# Fitting a minibinder to an arginine-rich face of a homing endonuclease

How does a small protein hold on to a surface crowded with positive charge? Our target, a LAGLIDADG homing endonuclease domain-containing protein from Micromonosporaceae, presents strands and loops where arginines mingle with valines and tyrosines. A binder must accommodate charged, polar and greasy groups within a small area. Every structure here is a prediction, and every effect on binding is computed from those structures, not measured.

The target sequence: MQSYGVHWPCLLPQHGPGKKHERPIVLTDWQREIVAAHPGDFVRGLFHSDGCRVANRVTVRGRAYVYPRYMFSNESADIMGLCQWALDLLGVSWRMNRRNSLSVARREAVAALDRHVGPKS

The starting binder, a helical protein of 93 residues: SQEQREFLEALYDVAEDAKDKVENEGLSVREMEDHVILIVNLGMNIKDAESAAKLDALYKAYQAEEVPDSGAKQKALNFINGLMQIVREALAQ

Modelled complex:
């Protein structure tokens, strides 16, 4: 029945690698309720798809300091907005670094996100 | 606390290094932006609420400022100098 669940890939003039990701992504009310009930699972999916855990490395007085952070990169403003919304539901602080790039860099926020996404241990 | 003081000293040293590179190494606009992004992300771990609020305001102003490429160096230096001042004030407490 819902083999594709998609309407019309009528974005063909705009299509190319990633063009489908430029379509508006609007959740229905019931989809939003499901995400709101399971924001950790939603964020896990987002970060497994378009995110990564990285380390900022600095050297001070010959000592190396490593400060972990999560990055999430996506060209869709709708997907980025959903990411921000789900992080807000989890109480995870975030910051936009570029139009298409979000970071979670506060230590407590990284630890909270680890509980849902998991470090790649 | 002593841990926060050591972190602030490290953050100051990193910002000072970034300032020197931006001033002296002929960096591209992207490279200068990357230095700003690095130090603001490190700065998210400032625990002092007043200092954290000042950094948030500084970065929002930085992001909102639109400059041609010829102004990118001064834009980056204004941010780095502002962050260094926030850290100096926090260390003086």
């Amino acid at each position: 029945m819902q083999s594709y669940g998609v309407h019309w890939p009528c974005l063909l003039p705009q299509h190319g690698p990633g063009k489908k990701h430029e379509r508006p992504i609007v959740l229905t009310d019931w989809q939003r309720e499901i995400v709101a009930a399971h924001p950790g699972d939603f964020v896990r999916g987002l970060f497994h798809s378009d995110g990564c855990r990285v380390a900022n490395r600095v050297t001070v007085r010959g000592r190396a300091y490593v400060y972990p952070r999560y990055m999430f990169s996506n060209e869709s403003a709708d997907i980025m907005g959903l990411c921000q919304w789900a992080l807000d539901l989890l109480g995870v602080s975030w910051r936009m670094n570029r139009r298409n790039s979000l970071s979670v860099a506060r230590r407590e926020a990284v630890a909270a996100l680890d509980r849902h996404v998991g470090p790649k241990s | 606390s002593q841990e926060q003081r050591e972190f602030l000293e490290a953050l100051y040293d990193v910002a000072e290094d970034a300032k020197d590179k931006v001033e002296n190494e002929g960096l591209s606009v992207r490279e200068m932006e990357d230095h700003v992004i690095l130090i603001v992300n490190l700065g998210m771990n400032i625990k002092d609420a007043e200092s954290a609020a000042k950094l948030d305001a500084l970065y929002k102003a930085y992001q909102a400022e639109e400059v041609p490429d010829s102004g990118a160096k001064q834009k980056a230096l204004n941010f780095i100098n502002g962050l260094m001042q926030i850290v100096r004030e926090a260390l003086a407490q």

We compare each mutant with the baseline, the best design up to that point.

## D34Y

Asp34, in the binder's second helix, forms a salt bridge with the target's Arg98. True or false: with D34Y, the binder is no longer predicted to bind as well as the baseline?

True, and by a wide margin. Tyr34 only grazes the target's Asn56. The binder's Asn41 gains a hydrogen bond to target Ser103, but its Arg30 and Ile37 stop resting against Arg98, and its Met44 leaves target Arg106. The aspartate probably steadies its neighbours by holding Arg98 in place.

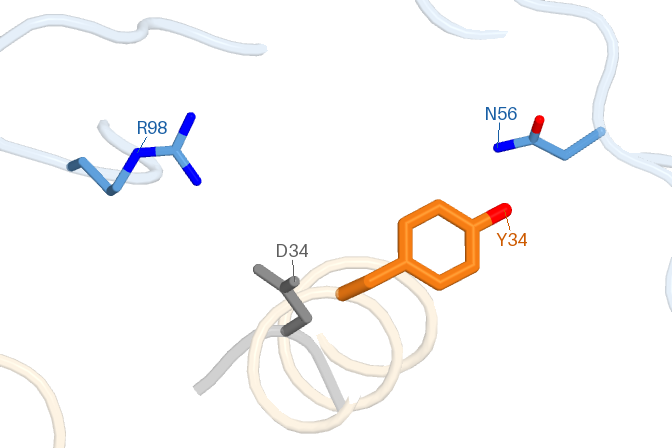
D34Y with the target's Asn56 and Arg98; in the close-ups, the old side chain is gray, the new one orange and target residues blue. Here and below, any dashes link polar atoms that lie close in one sampled model; the text counts only contacts that most of the models share.

## D34L

Leucine is closer in size to the aspartate that pairs with target Arg98. Would D34L be a step backward?

Yes, predicted binding worsens greatly. Leu34 finds no lasting partner, and the binder's Arg30 and Ile37 again lose their packing with Arg98. This suggests that the missing charge matters more than tyrosine's bulk did.

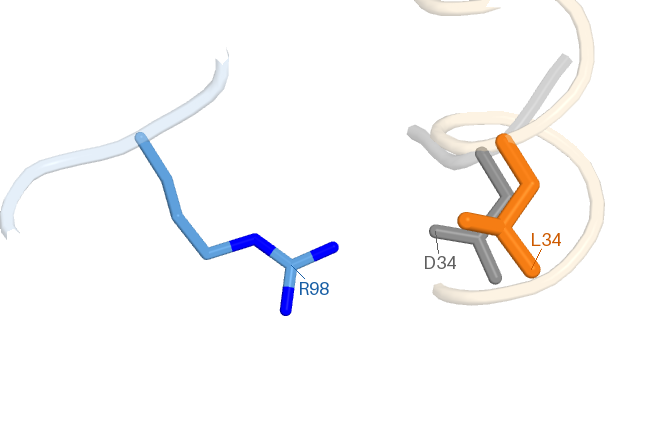
D34L with the target's Arg98.

## D34R

Now the acid facing target Arg98 becomes a base. What happens to binding if we go with D34R?

It gets much weaker in the model. Arg34 scarcely reaches Arg98, and the binder's Arg30 loses its packing there. Aromatic, aliphatic and positive replacements all fall far short, most simply because none can make the salt bridge. Asp34 stays.

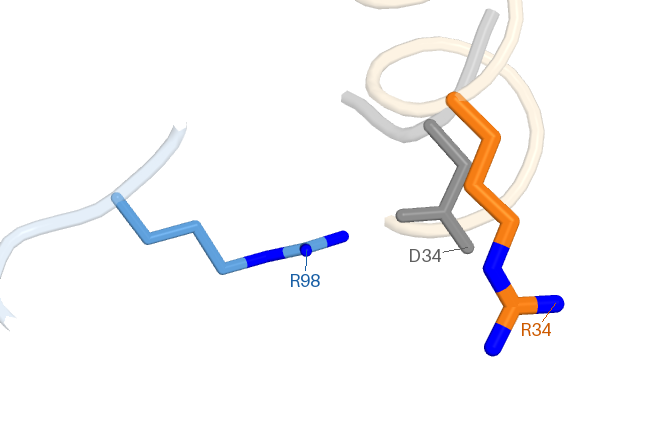
D34R with the target's Arg98.

## L38Y

One turn along the helix, the binder's Leu38 lies against target Asn56. Is this a worse binder after L38Y?

No, it is predicted to bind about the same. Tyr38 keeps that contact, reaches the target's Val58 and hydrogen-bonds to the backbone of its Arg57. Elsewhere, binder Leu42 meets Asn56 and binder Tyr59 bonds to the backbone of target Met96. These additions bring no clear benefit, for reasons the contacts do not reveal, and Leu38 remains.

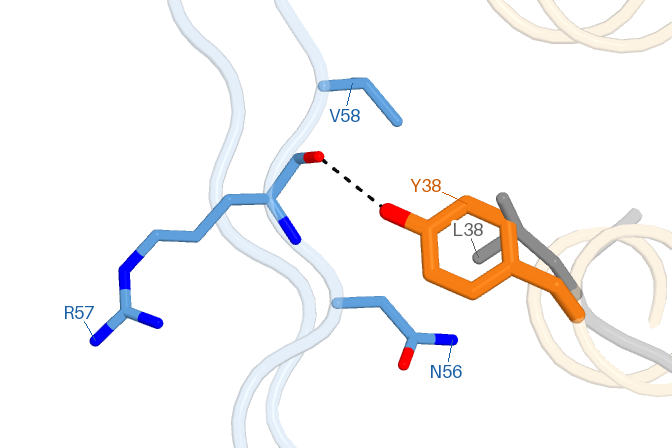
L38Y with the target's Asn56, Arg57 and Val58.

## N41F

Asn41, in the binder's second helix, sits against the target's Arg69 and Ala105 and hydrogen-bonds to its Asn97. Does N41F improve complementarity at the interface?

No, computed binding is far worse. The mutant cannot be placed on the target with confidence, so we have no new contacts to read. Plausibly, a large ring with no hydrogen-bonding group does not fit this polar niche.

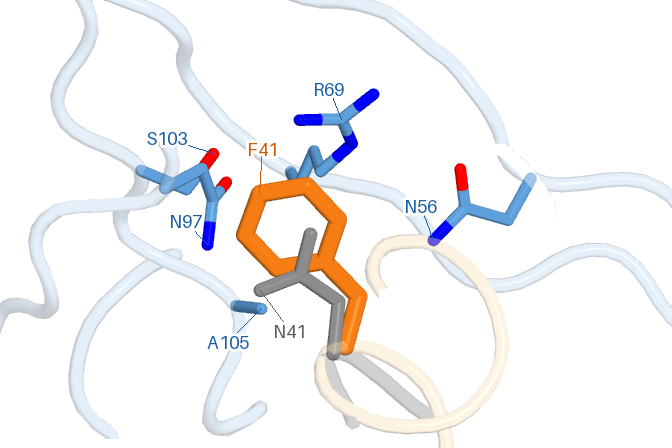
N41F laid onto the earlier design's pose, with the target's Asn56, Arg69, Asn97, Ser103 and Ala105.

## A10F

Ala10, in the binder's first helix, has no consistent contact with the target. Is binding lost with A10F?

No, the prediction is a gain. Phe10 nestles against the target's Val58, Val60, Arg63, Ala64 and Tyr65. Its helix engages further too: Phe7 meets target Tyr65, Val14 meets target Val60, and Asp13 pairs with target Arg63. Binder Leu38 and Asn41 lose touch with target Asn56 and Ala105, respectively. The ring seems to cover a largely nonpolar patch that alanine cannot reach. A10F enters the baseline.

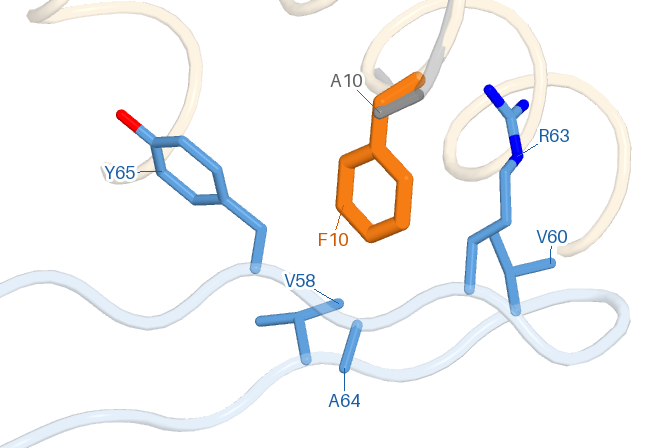
A10F with the target's Val58, Val60, Arg63, Ala64 and Tyr65.

## Y59F

In this baseline, Tyr59 of the binder's third helix leans on target Arg95 and hydrogen-bonds to the backbone of target Met96. True or false: with Y59F, the binder no longer binds as well?

True, it is predicted to bind less well. Phe59 still meets Arg95, but the hydrogen bond goes with the hydroxyl. Binder Asp56 also loses its packing with Arg95, as does binder Leu38 with target Val58. The hydroxyl probably helps fasten this helix to the target's strand, and we keep it.

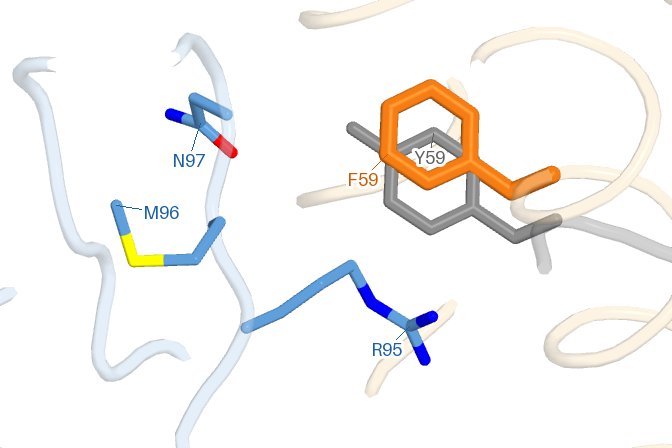
Y59F with the target's Arg95, Met96 and Asn97.

## D17E

Asp17, in the binder's first helix, touches target Val60. Would lengthening it with D17E be a step backward?

No, in the model it is more like standing still. Glu17 touches the same valine, while binder Asp13 settles against the target's Val60 and Arg61. Either acid appears to serve, so the baseline is unchanged.

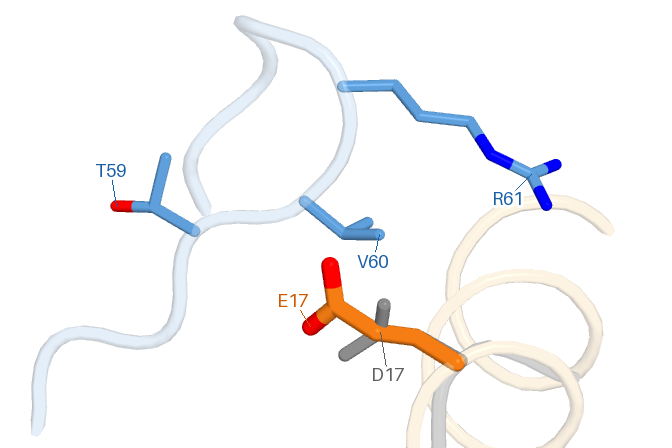
D17E with the target's Thr59, Val60 and Arg61.

## K47L

Lys47, in the loop after the binder's second helix, forms a salt bridge with target Glu108 but also lies near the positive target Arg106. What happens to binding if we go with K47L?

It is predicted to improve. The salt bridge is gone, and the backbone of Leu47 hydrogen-bonds to Arg106. The binder's Leu42 and Asn45 gain hydrogen bonds to target Tyr67 and Tyr65, respectively, and its Asp13 rests on target Val60. In exchange, binder Met44 loses packing with target Trp94 and Ala105, and Asn45 with Arg106. Relief from repulsion may let the loop settle, outweighing the lost ion pair. K47L joins A10F in the baseline.

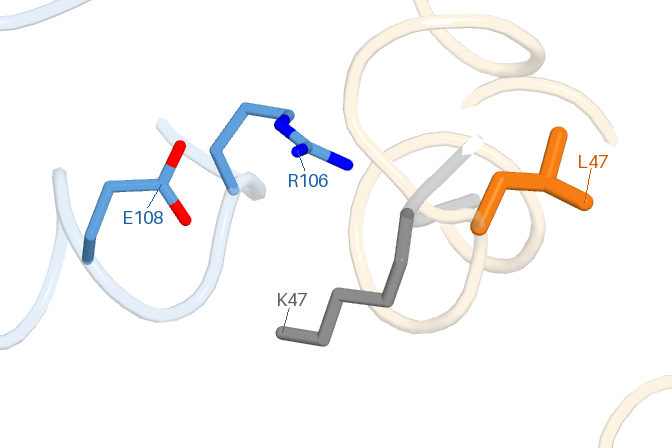
K47L with the target's Arg106 and Glu108.

## N45Q

Asn45, near the end of the binder's second helix, now hydrogen-bonds to the target's Tyr65, Arg107 and Ala105 backbone, and lies against its Tyr67. Is this a worse binder after N45Q?

Yes, far worse by prediction. The binder adopts a different pose, in which Gln45 has no stable partner. Glutamine offers the same amide one carbon farther out, so the network probably depends on asparagine's exact reach.

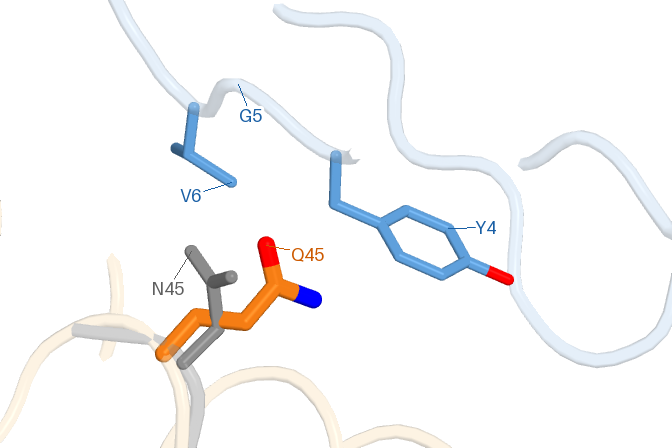
N45Q, with the old binder laid onto the new pose and the target's Tyr4, Gly5 and Val6 drawn.

## D13E

Asp13, in the binder's first helix, touches target Val60 and forms a salt bridge with target Arg61. Does D13E improve complementarity?

No, modelled binding is essentially unchanged. Glu13 gives up both contacts and pairs with target Arg63. With two arginines in reach, one salt bridge seems as good as the other, and Asp13 stays.

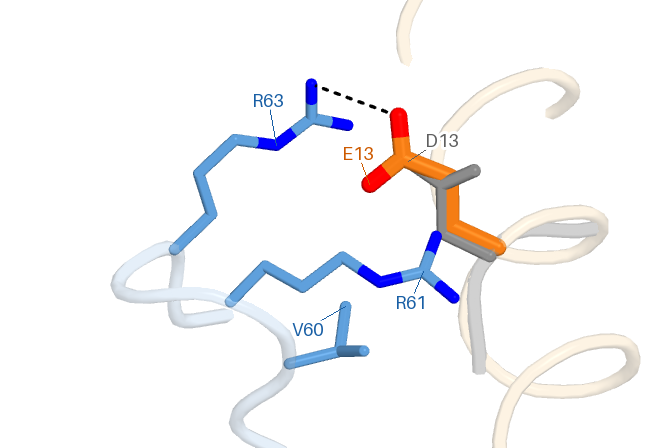
D13E with the target's Val60, Arg61 and Arg63.

## E33R

Like its neighbour Asp34, the binder's Glu33 forms a salt bridge with target Arg98. Is binding lost with E33R?

Yes, predicted binding declines. Arg33 sets a positive charge beside Arg98, and binder Arg30 loses its packing there. The binder's Asn41 and Tyr59 also lose hydrogen bonds to target Asn97. Repulsion probably unsettles this stretch of the interface, so we keep Glu33.

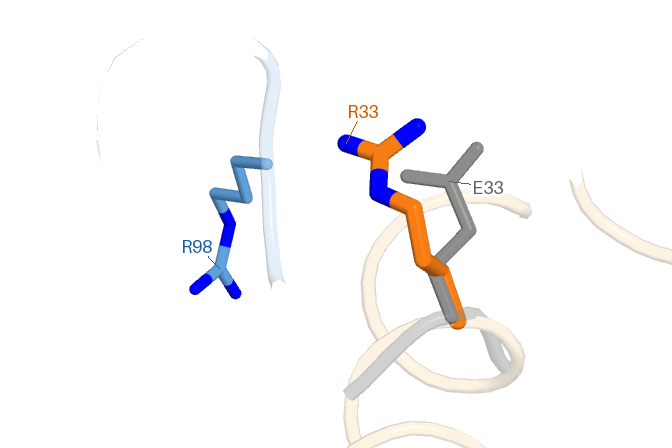
E33R with the target's Arg98.

## A49Q

Ala49, in the binder's third helix, only brushes target Arg106. True or false: with A49Q, the binder no longer binds as well as the baseline?

False; it is expected to bind about as well. Gln49 makes the same glancing contact, suggesting that this position is too peripheral for the added amide to matter. The edit is not carried forward.

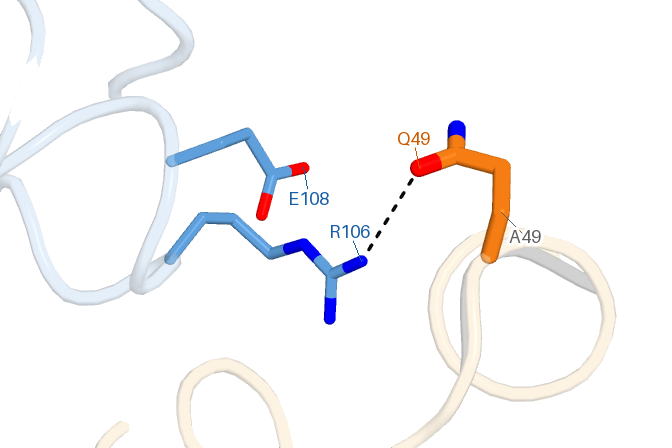
A49Q with the target's Arg106 and Glu108.

## R30K

Arg30, in the binder's second helix, lies against target Arg98 although both are positive. Would R30K be a step backward?

Yes, computed binding worsens. Lys30 keeps its charge near Arg98 without the packing, and binder Asn45 loses its hydrogen bond to the target's Ala105 backbone. Flat guanidinium groups can stack, which may offset their repulsion in a way that lysine cannot copy.

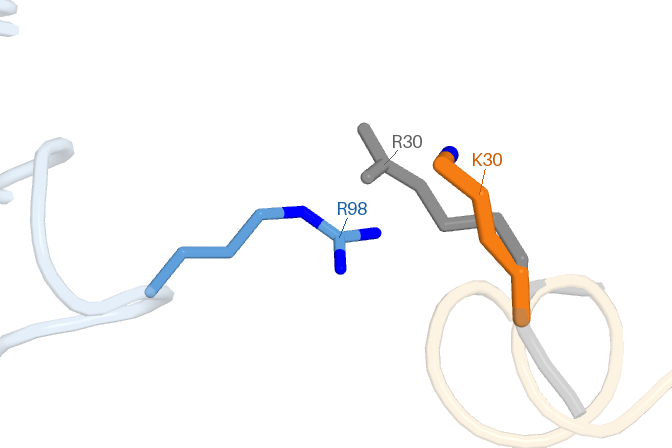
R30K with the target's Arg98.

## F10G

The binder's Phe10 covers the target's Val58, Val60 and Arg63 through Tyr65. What happens to binding if we go with F10G?

It becomes much weaker in the prediction. Gly10 retains only a faint contact with Tyr65. Glycine may also loosen the helix, but the comparison with alanine points to the ring's coverage as the main asset. Phe10 stays.

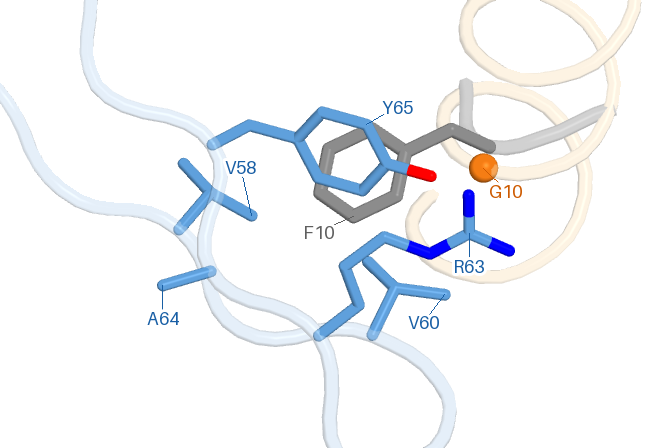
F10G with the target's Val58, Val60, Arg63, Ala64 and Tyr65.

## R30E

We return to the binder's Arg30, pressed against target Arg98, and reverse its charge. Is this a worse binder after R30E?

No, it is predicted to bind about the same. Glu30 hardly reaches Arg98, and binder Glu33 loses its salt bridge to that residue. Removing the repulsion may roughly balance the lost contacts, whereas lysine gives up the packing and keeps the repulsion. The baseline retains Arg30.

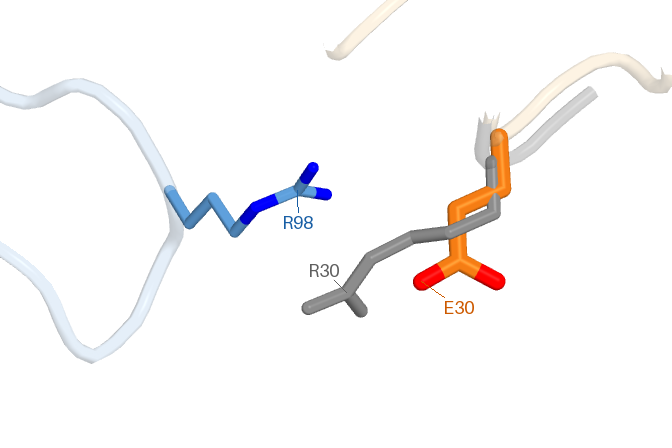
R30E with the target's Arg98.

## L42Y

Leu42, in the binder's second helix, rests against the target's Tyr65 and Tyr67, and its backbone hydrogen-bonds to the latter. Does L42Y improve complementarity?

No, modelled binding worsens. Tyr42 keeps these contacts and adds target Val58, while binder Tyr59 bonds to the backbone of target Asn97. However, the binder's Asn41 and Asn45 lose their hydrogen bonds to target Asn97 and Tyr65, respectively, and its Asp13 leaves target Val60. The larger ring may nudge the helix out of its best alignment, so Leu42 stays.

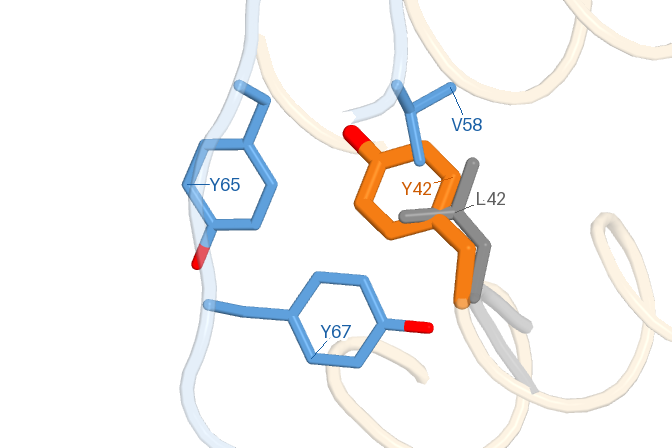
L42Y with the target's Val58, Tyr65 and Tyr67.

## L47E

In the binder's loop, the backbone of Leu47 hydrogen-bonds to target Arg106. Is binding lost with L47E?

Yes, predicted binding declines. Glu47 loses that bond and sits near another acid, target Glu108. The surrounding contacts revert to their pattern with lysine: binder Met44 and Asn45 regain their old packing, but the hydrogen bonds to target Tyr65 and Tyr67 that came with leucine disappear. With Arg106 and Glu108 both nearby, either charge meets its like, which may explain why neutral leucine fares best.

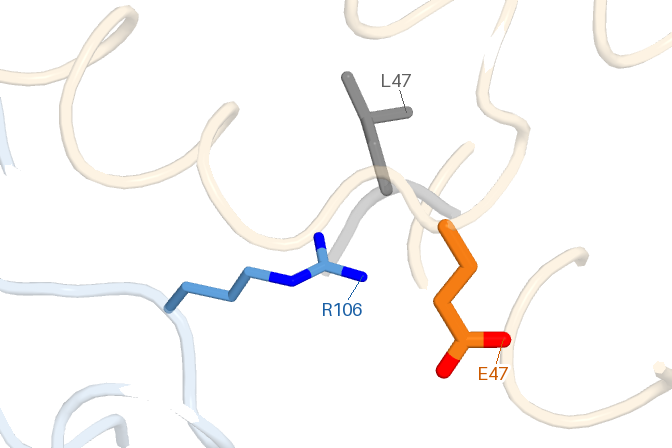
L47E with the target's Arg106.

## What this target wants from a binder

The best design overall carries A10F and K47L, and is predicted to bind far better than the starting binder, with a confidently modelled interface.

Its sequence: SQEQREFLEFLYDVAEDAKDKVENEGLSVREMEDHVILIVNLGMNILDAESAAKLDALYKAYQAEEVPDSGAKQKALNFINGLMQIVREALAQ

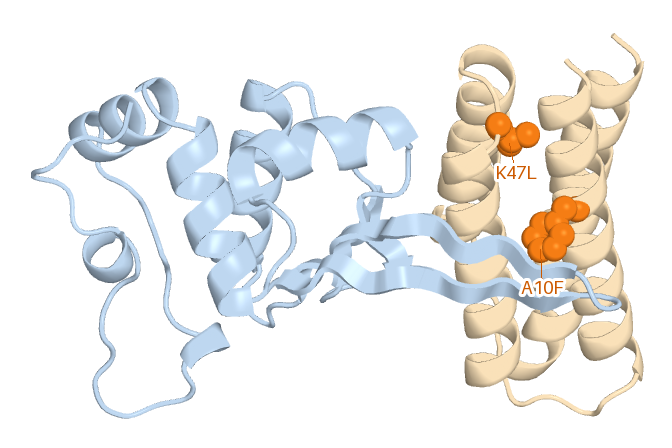
The whole final complex, with the target in pale blue, the binder in pale orange and the side chains that differ from the start as orange spheres.

The predictions favor a large hydrophobic side chain, here phenylalanine, at binder position 10, covering the target's patch from Val58 to Tyr65. Around target Arg98, they favor aspartate at binder position 34 and glutamate over arginine at 33. Binder position 30 accepts arginine or glutamate, but does less well with lysine.

Along the rest of the binder's second helix, the models prefer a close fit: asparagines at 41 and 45 for hydrogen bonding, and leucine at 42 against the target's two tyrosines. They favor an uncharged residue at binder position 47, near the target's Arg106 and Glu108, and a tyrosine with its hydroxyl at binder position 59. Positions 13, 17, 38 and 49 of the binder tolerate the substitutions tried.

The predictions argue against removing the acid at 34 or the ring at 10, enlarging 41, 42 or 45, and placing a charge at 47, where it finds a like charge as well as an opposite one.